The target was a TonB C-terminal domain-containing protein from Chromobacteriaceae.

Target sequence: MRKTKWLAGLLAAGMAAGAVAAGCSHQEAPDYPLKALRDEVGGVVKVMFQTRADGTVAGIQSADWRQIPPQYRSGFRYEINKALREYRCTPGASLTQEFAFRMEEE

Starting nanobody, numbered sequentially along its chain: QLQLVESGGGLVQAGGSMRLSCAASGTISNYLFGWHRQAPGKQRELVAKILAGVTRYDDSVKGRFTISRDNTKNTVYLQMNSLKVEDTAVYYCAARLAAFNTDTYWGQGTQVTVSS

All structures and effects on binding described here were computed, not measured.

The first design made the binder substitution Leu32Phe in CDR1, where leucine rested against target Met103. It scored about level with the start, which remained the working design. Phenylalanine also reached target Tyr32 and Leu37, but the binder shifted, losing Lys49's salt bridge to target Glu104 and Ala98's backbone hydrogen bond to target Arg102. The gains and losses probably cancelled.

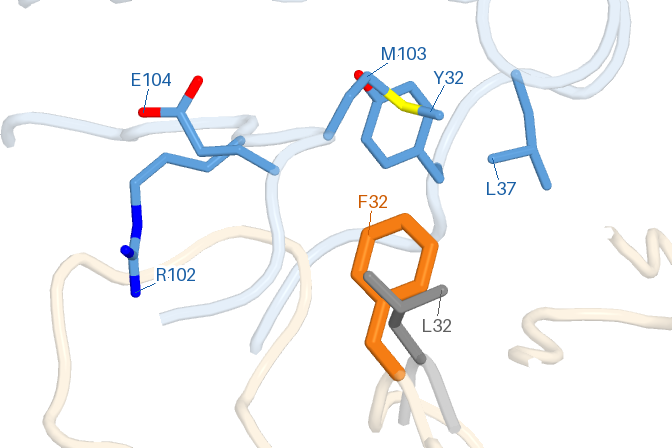
Leu32Phe, with the old side chain gray, the new one orange, and target Tyr32, Leu37 and Met103 among the blue residues. These views use one predicted model apiece and draw its polar contacts as dashes; some don't hold up in repeat predictions, and the text doesn't count them.

Next came Arg56Lys, Leu97Tyr and Asn101Phe. Binder Arg56 had formed a salt bridge with target Glu40, Leu97 had leaned on target Ala29, and Asn101 had only grazed the target. The combination scored far below the working design. No reliable complex was predicted, so the cause could not be traced.

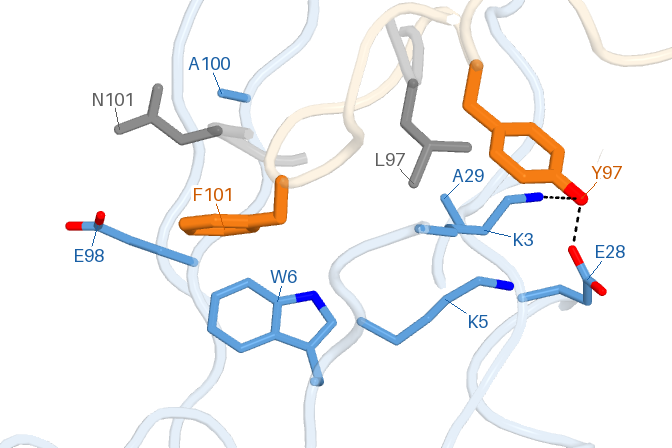
Asn101Phe and Leu97Tyr, with target Glu28, Ala29, Glu98 and Ala100.

Thr104Pro replaced a CDR3 threonine that hydrogen-bonded to the backbone of target Glu105. It was expected to help and became the working design. Proline only brushed that glutamate, while binder Arg96 gained a hydrogen bond to the backbone of target Glu104. Binder Ala98 lost its bond to target Arg102, and Phe100 its contact with target Pro30. Proline restricts the backbone and may have favored a useful loop shape.

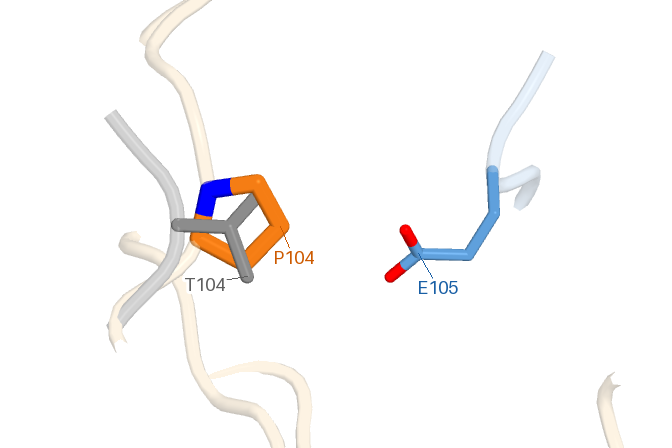
Thr104Pro beside target Glu105, with the old binder laid onto the new pose.

In CDR2, Leu51His changed a leucine nestled against target Tyr32, Leu37 and Met103. This was expected to hurt badly, and the binder could no longer be placed with confidence. Polar histidine probably suited that hydrophobic patch poorly.

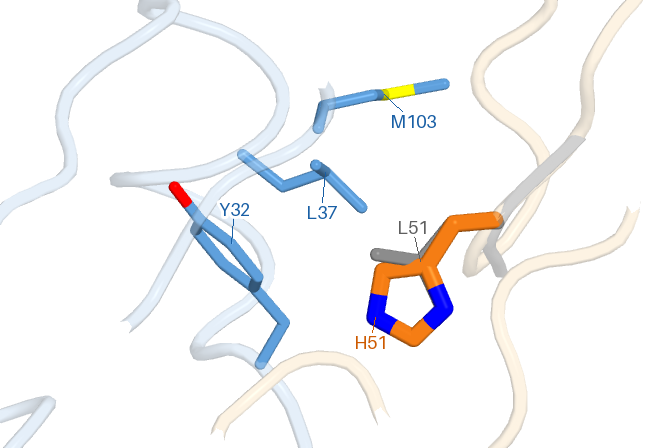
Leu51His overlaid on the earlier pose, with target Tyr32, Leu37 and Met103.

Asp103Gly removed a CDR3 side chain that had no lasting contact with the target. The design scored below the working design. Glycine made no lasting contact either, so contacts did not explain the drop, though a more flexible loop might have.

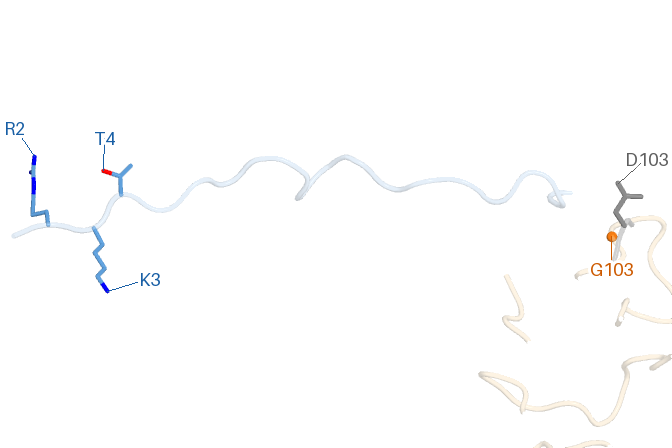
Asp103Gly, with target Arg2, Lys3 and Thr4.

Asn30Leu, Thr55Met and Ala99Tyr were tried together. Binder Asn30 had hydrogen-bonded to the backbone of target Ala29, and Thr55 had no regular partner. Binder Ala99 had sat against target Pro30 and Phe101, pairing its backbone with target Ala100. The set was expected to hurt greatly and gave no dependable binding mode. Losing the asparagine's bond or crowding the alanine's site could have been responsible.

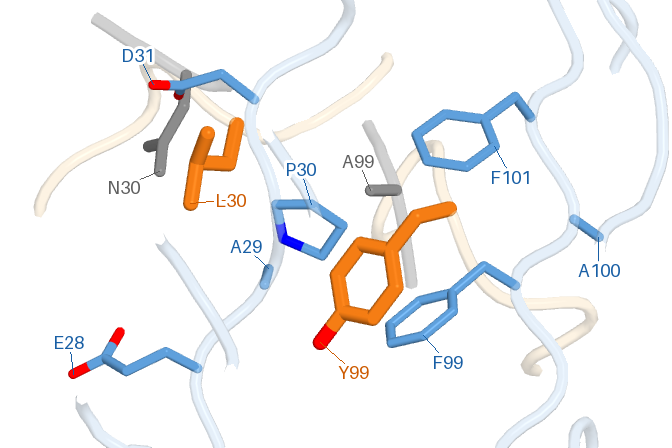
Ala99Tyr and Asn30Leu, with target Ala29, Pro30, Ala100 and Phe101.

Ala99Ser altered the same alanine, next to target Pro30, Ala100 and Phe101. It scored above the working design and was carried forward with Thr104Pro. Serine kept the alanine's contacts and added a hydrogen bond to the backbone of target Pro30, while binder Ala98 regained its bond to target Arg102. The hydroxyl apparently supplied a polar partner with little added bulk.

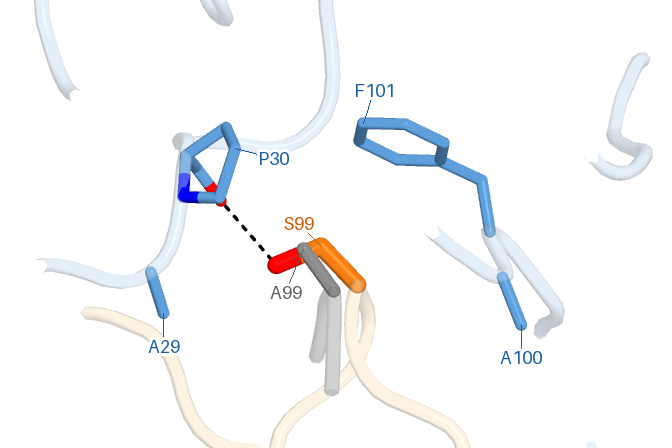
Ala99Ser, with target Ala29, Pro30, Ala100 and Phe101.

Arg96Gln exchanged a CDR3 arginine that hydrogen-bonded to the backbone of target Arg102 and Glu104 and lay against target Arg102 and Glu105. The result scored far below the working design, with no trustworthy pose. Glutamine removed a positive charge close to that of target Arg102, but arginine's reach and hydrogen bonding probably mattered more than any repulsion.

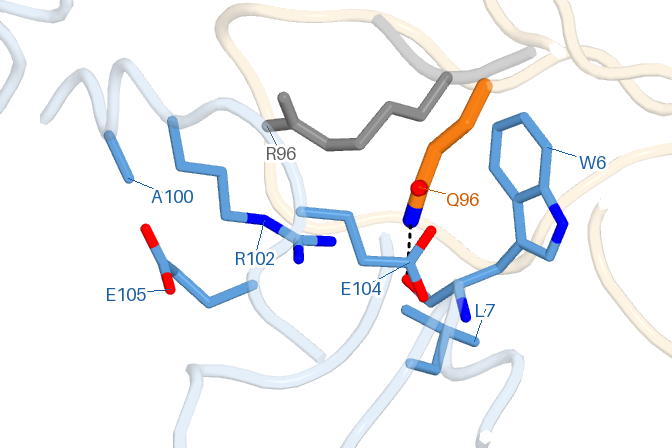
Arg96Gln, with target Arg102, Glu104 and Glu105.

The next design joined Arg96Gln with Leu51Val and Arg56His, altering the binder's contacts with that same target backbone, the hydrophobic patch and target Glu40. It was expected to hurt severely, and its placement was uncertain. Arg96Gln had been as damaging alone, so little could be learned about its companions.

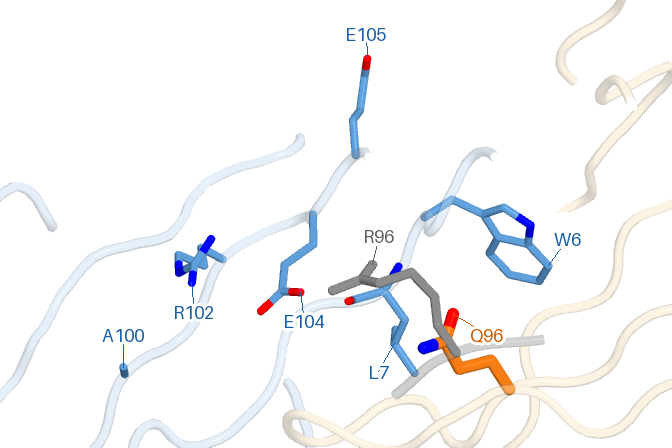
Arg96Gln in the combined design, with target Ala100, Arg102, Glu104 and Glu105.

Leu51Glu, Arg96Asn and Ala98Glu changed the leucine on the hydrophobic patch, the backbone-binding arginine and the alanine paired with target Arg102. Together they scored far below the working design, without a convincing complex. Burying a charge and shortening the arginine were both plausible causes.

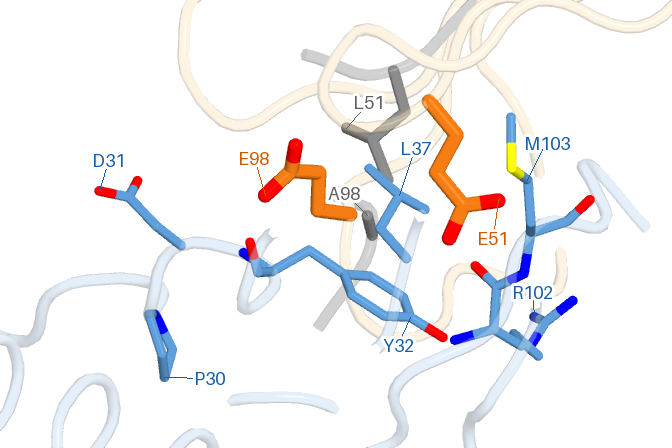
Leu51Glu and Ala98Glu overlaid on the earlier pose, with target Tyr32, Leu37, Arg102 and Met103.

Gly53Ile, Val54Leu and Arg56Lys all fell in CDR2. The glycine had no steady partner, the valine touched target Leu37, and the arginine paired with target Glu40. Scoring above the working design, this combination took its place. Binder Ile53 grazed target Leu37 and Arg38, Leu54 spanned target Leu37 and Met103, and Lys56 kept the salt bridge. Elsewhere, binder Leu46 met target Glu105, and Asn101 lost a hydrogen bond to target Arg102. Fuller coverage of the hydrophobic patch may have helped, though no substitution was tested alone.

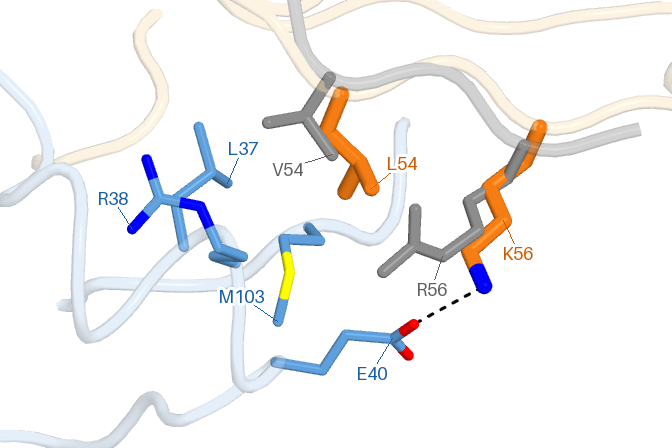
Val54Leu and Arg56Lys, with target Leu37, Arg38, Glu40 and Met103.

Leu54Tyr was then combined with the reversions Ser99Ala and Pro104Thr. The leucine had covered target Leu37 and Met103, the serine had bonded to target Pro30, and the proline had skimmed target Glu105. The design scored far below the working design. Tyrosine kept the packing and hydrogen-bonded to target Glu40, and threonine bonded to target Glu105, but the serine's side-chain bond and binder Leu46's contact disappeared. Undoing earlier gains probably outweighed the new bonds, although tyrosine may have contributed.

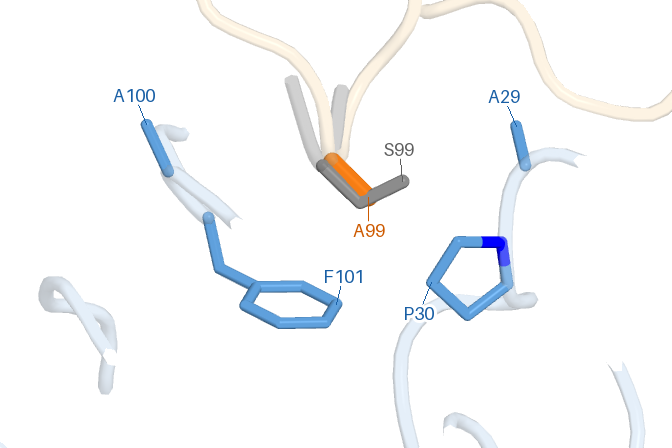
Ser99Ala, with target Ala29, Pro30, Ala100 and Phe101.

Arg96Ile put a branched hydrophobic residue in place of the arginine bonded to target Arg102 and Glu104. It was expected to hurt substantially. Isoleucine still lay against target Arg102 and Glu105, but the arginine's hydrogen bonds vanished and the binder moved. New bonds from binder Gly34, His36 and Thr102 apparently could not compensate.

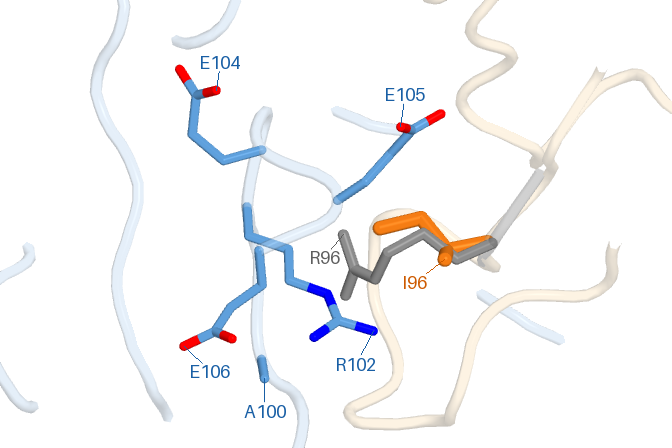
Arg96Ile, with target Arg102, Glu104 and Glu105.

Lys49Ser, Arg96Asn and Leu97Trp followed. Binder Lys49 had hydrogen-bonded to the backbone of target Met103, between the residues held by Arg96, while Leu97 had light contact with target Ala29. This design scored far below the working design and yielded no clear pose. A poorer hold on the target backbone was a likely reason, but the effects could not be separated.

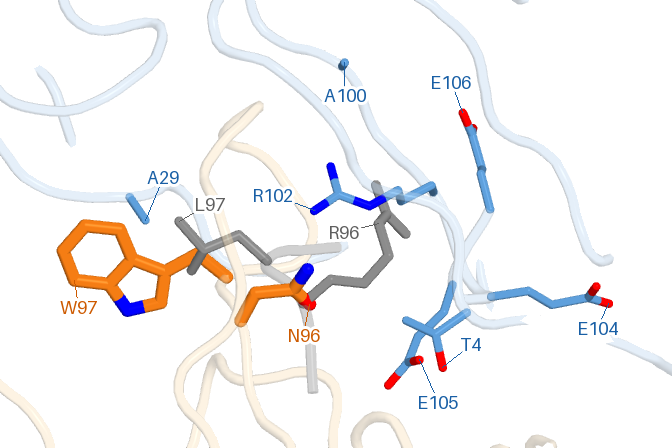
Arg96Asn and Leu97Trp, with target Ala29, Arg102, Glu104 and Glu105.

Arg96Val placed a smaller branched side chain where arginine met target Arg102, Glu104 and Glu105. It too was expected to hurt greatly. Valine retained only the contact with target Glu105, and binder Leu46 and Leu54 lost packing. Gains elsewhere included a salt bridge from binder Lys49 to target Glu104, yet these seemed no replacement for the arginine's bonds.

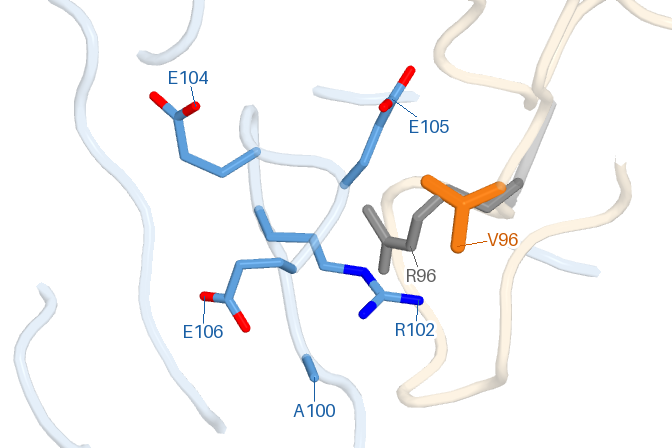
Arg96Val, with target Arg102, Glu104 and Glu105.

Lys56His changed the lysine paired with target Glu40. The design scored below the working design. Histidine made no persistent target contact, probably because it was too short and too seldom charged to maintain the salt bridge that lysine and arginine had each formed.

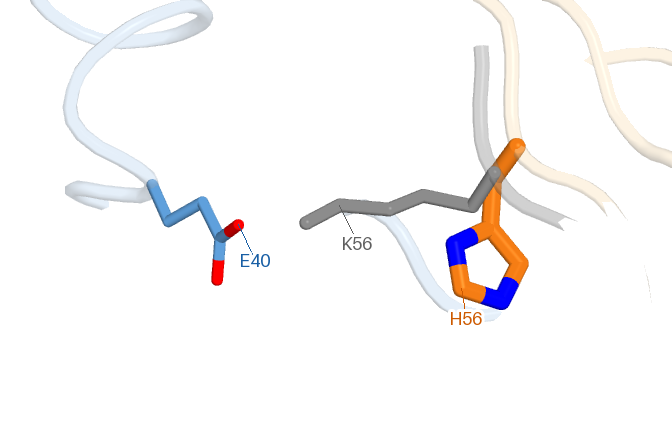
Lys56His, with target Glu40.

Asn30Ala, Ser99Ala and Phe100Pro replaced the side chains bonded to the backbone of target Ala29 and Pro30, along with a ring lying on target Glu28, Ala29 and Phe99. They were expected to hurt badly, and no binding arrangement emerged with confidence. Lost hydrogen bonds, lost aromatic packing or a loop distorted by proline could each have played a part.

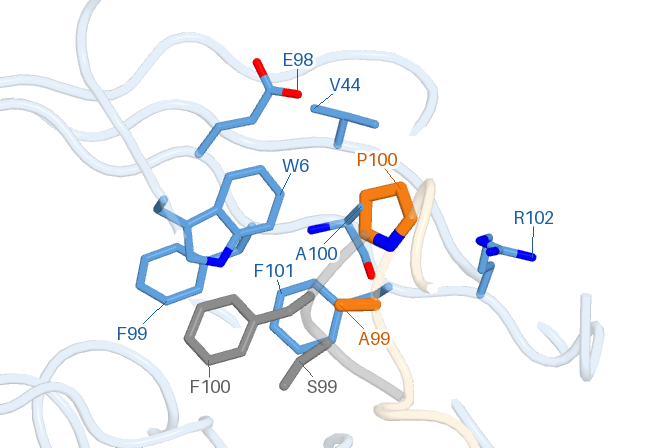
Phe100Pro and Ser99Ala overlaid on the earlier pose, with target Phe99, Ala100 and Phe101.

Another design carried Lys49Tyr, Leu97Arg and Asp103Tyr. The lysine had bonded to target Met103, the leucine had brushed target Ala29, and the aspartate had no regular partner. It scored far below the working design, leaving the pose unresolved. Loss of the lysine's bond was one possible cause.

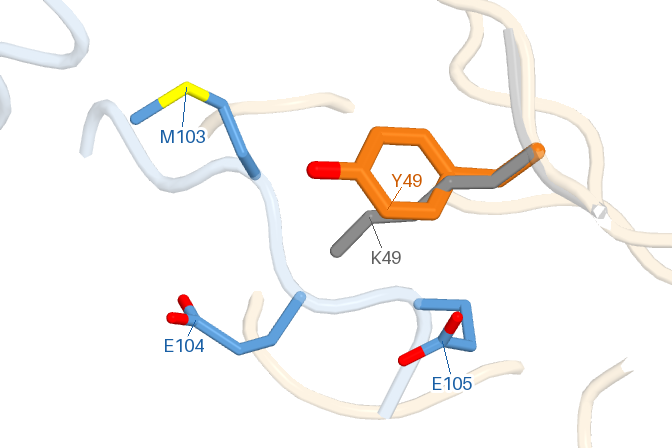
Lys49Tyr overlaid on the earlier pose, with target Met103, Glu104 and Glu105.

Leu32Ile, Ser99Ile and Asp103Ser changed a leucine lying along target Met103 to Glu105, the serine bonded to target Pro30, and the same aspartate. The combination was expected to hurt severely and produced no reliable complex. Isoleucine may have been too bulky for the serine's site, though that was not tested separately.

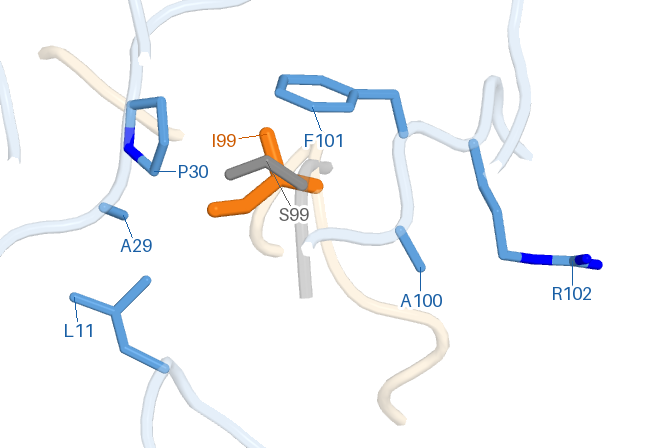
Ser99Ile, with target Ala29, Pro30, Ala100 and Phe101.

The best design overall carried Gly53Ile, Val54Leu, Arg56Lys, Ala99Ser and Thr104Pro. It scored far above the start, and its interface was predicted with confidence.

Final sequence: QLQLVESGGGLVQAGGSMRLSCAASGTISNYLFGWHRQAPGKQRELVAKILAILTKYDDSVKGRFTISRDNTKNTVYLQMNSLKVEDTAVYYCAARLASFNTDPYWGQGTQVTVSS

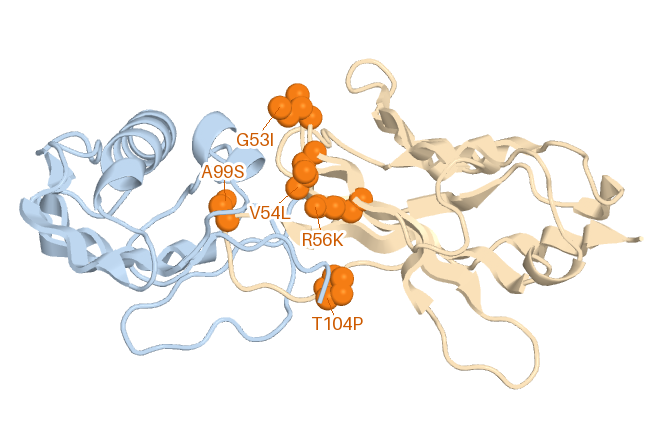
The final complex, with the target pale blue, the binder pale orange and the side chains that differ from the start as orange spheres.

The predictions favored a binder that hydrogen-bonded to this target's backbone. The clearest preference was for arginine at binder position 96, reaching target Arg102 and Glu104 despite the nearby like charge. Position 99 favored a small serine that could bond to target Pro30, and position 104 favored proline, perhaps for loop shape. Binder Asn30, Lys49 and Ala98 also held the target backbone, although they were changed only in combinations.

Around those bonds, the predictions favored hydrophobic side chains at binder positions 51 and 54, covering target Tyr32, Leu37 and Met103, and a long, positive side chain at 56 for target Glu40. Binder Phe100 supplied packing on target Glu28, Ala29 and Phe99, while binder Leu32, His36 and Leu46 gathered around target Glu105.

The substitutions to avoid were shorter, neutral residues at binder position 96, histidine at 51 or 56, and glycine at 103, with less direct evidence against bulky residues at 99. Extra contacts brought no predicted benefit when the hydrogen bonds from the side chains of binder Arg96 or Ser99 were lost.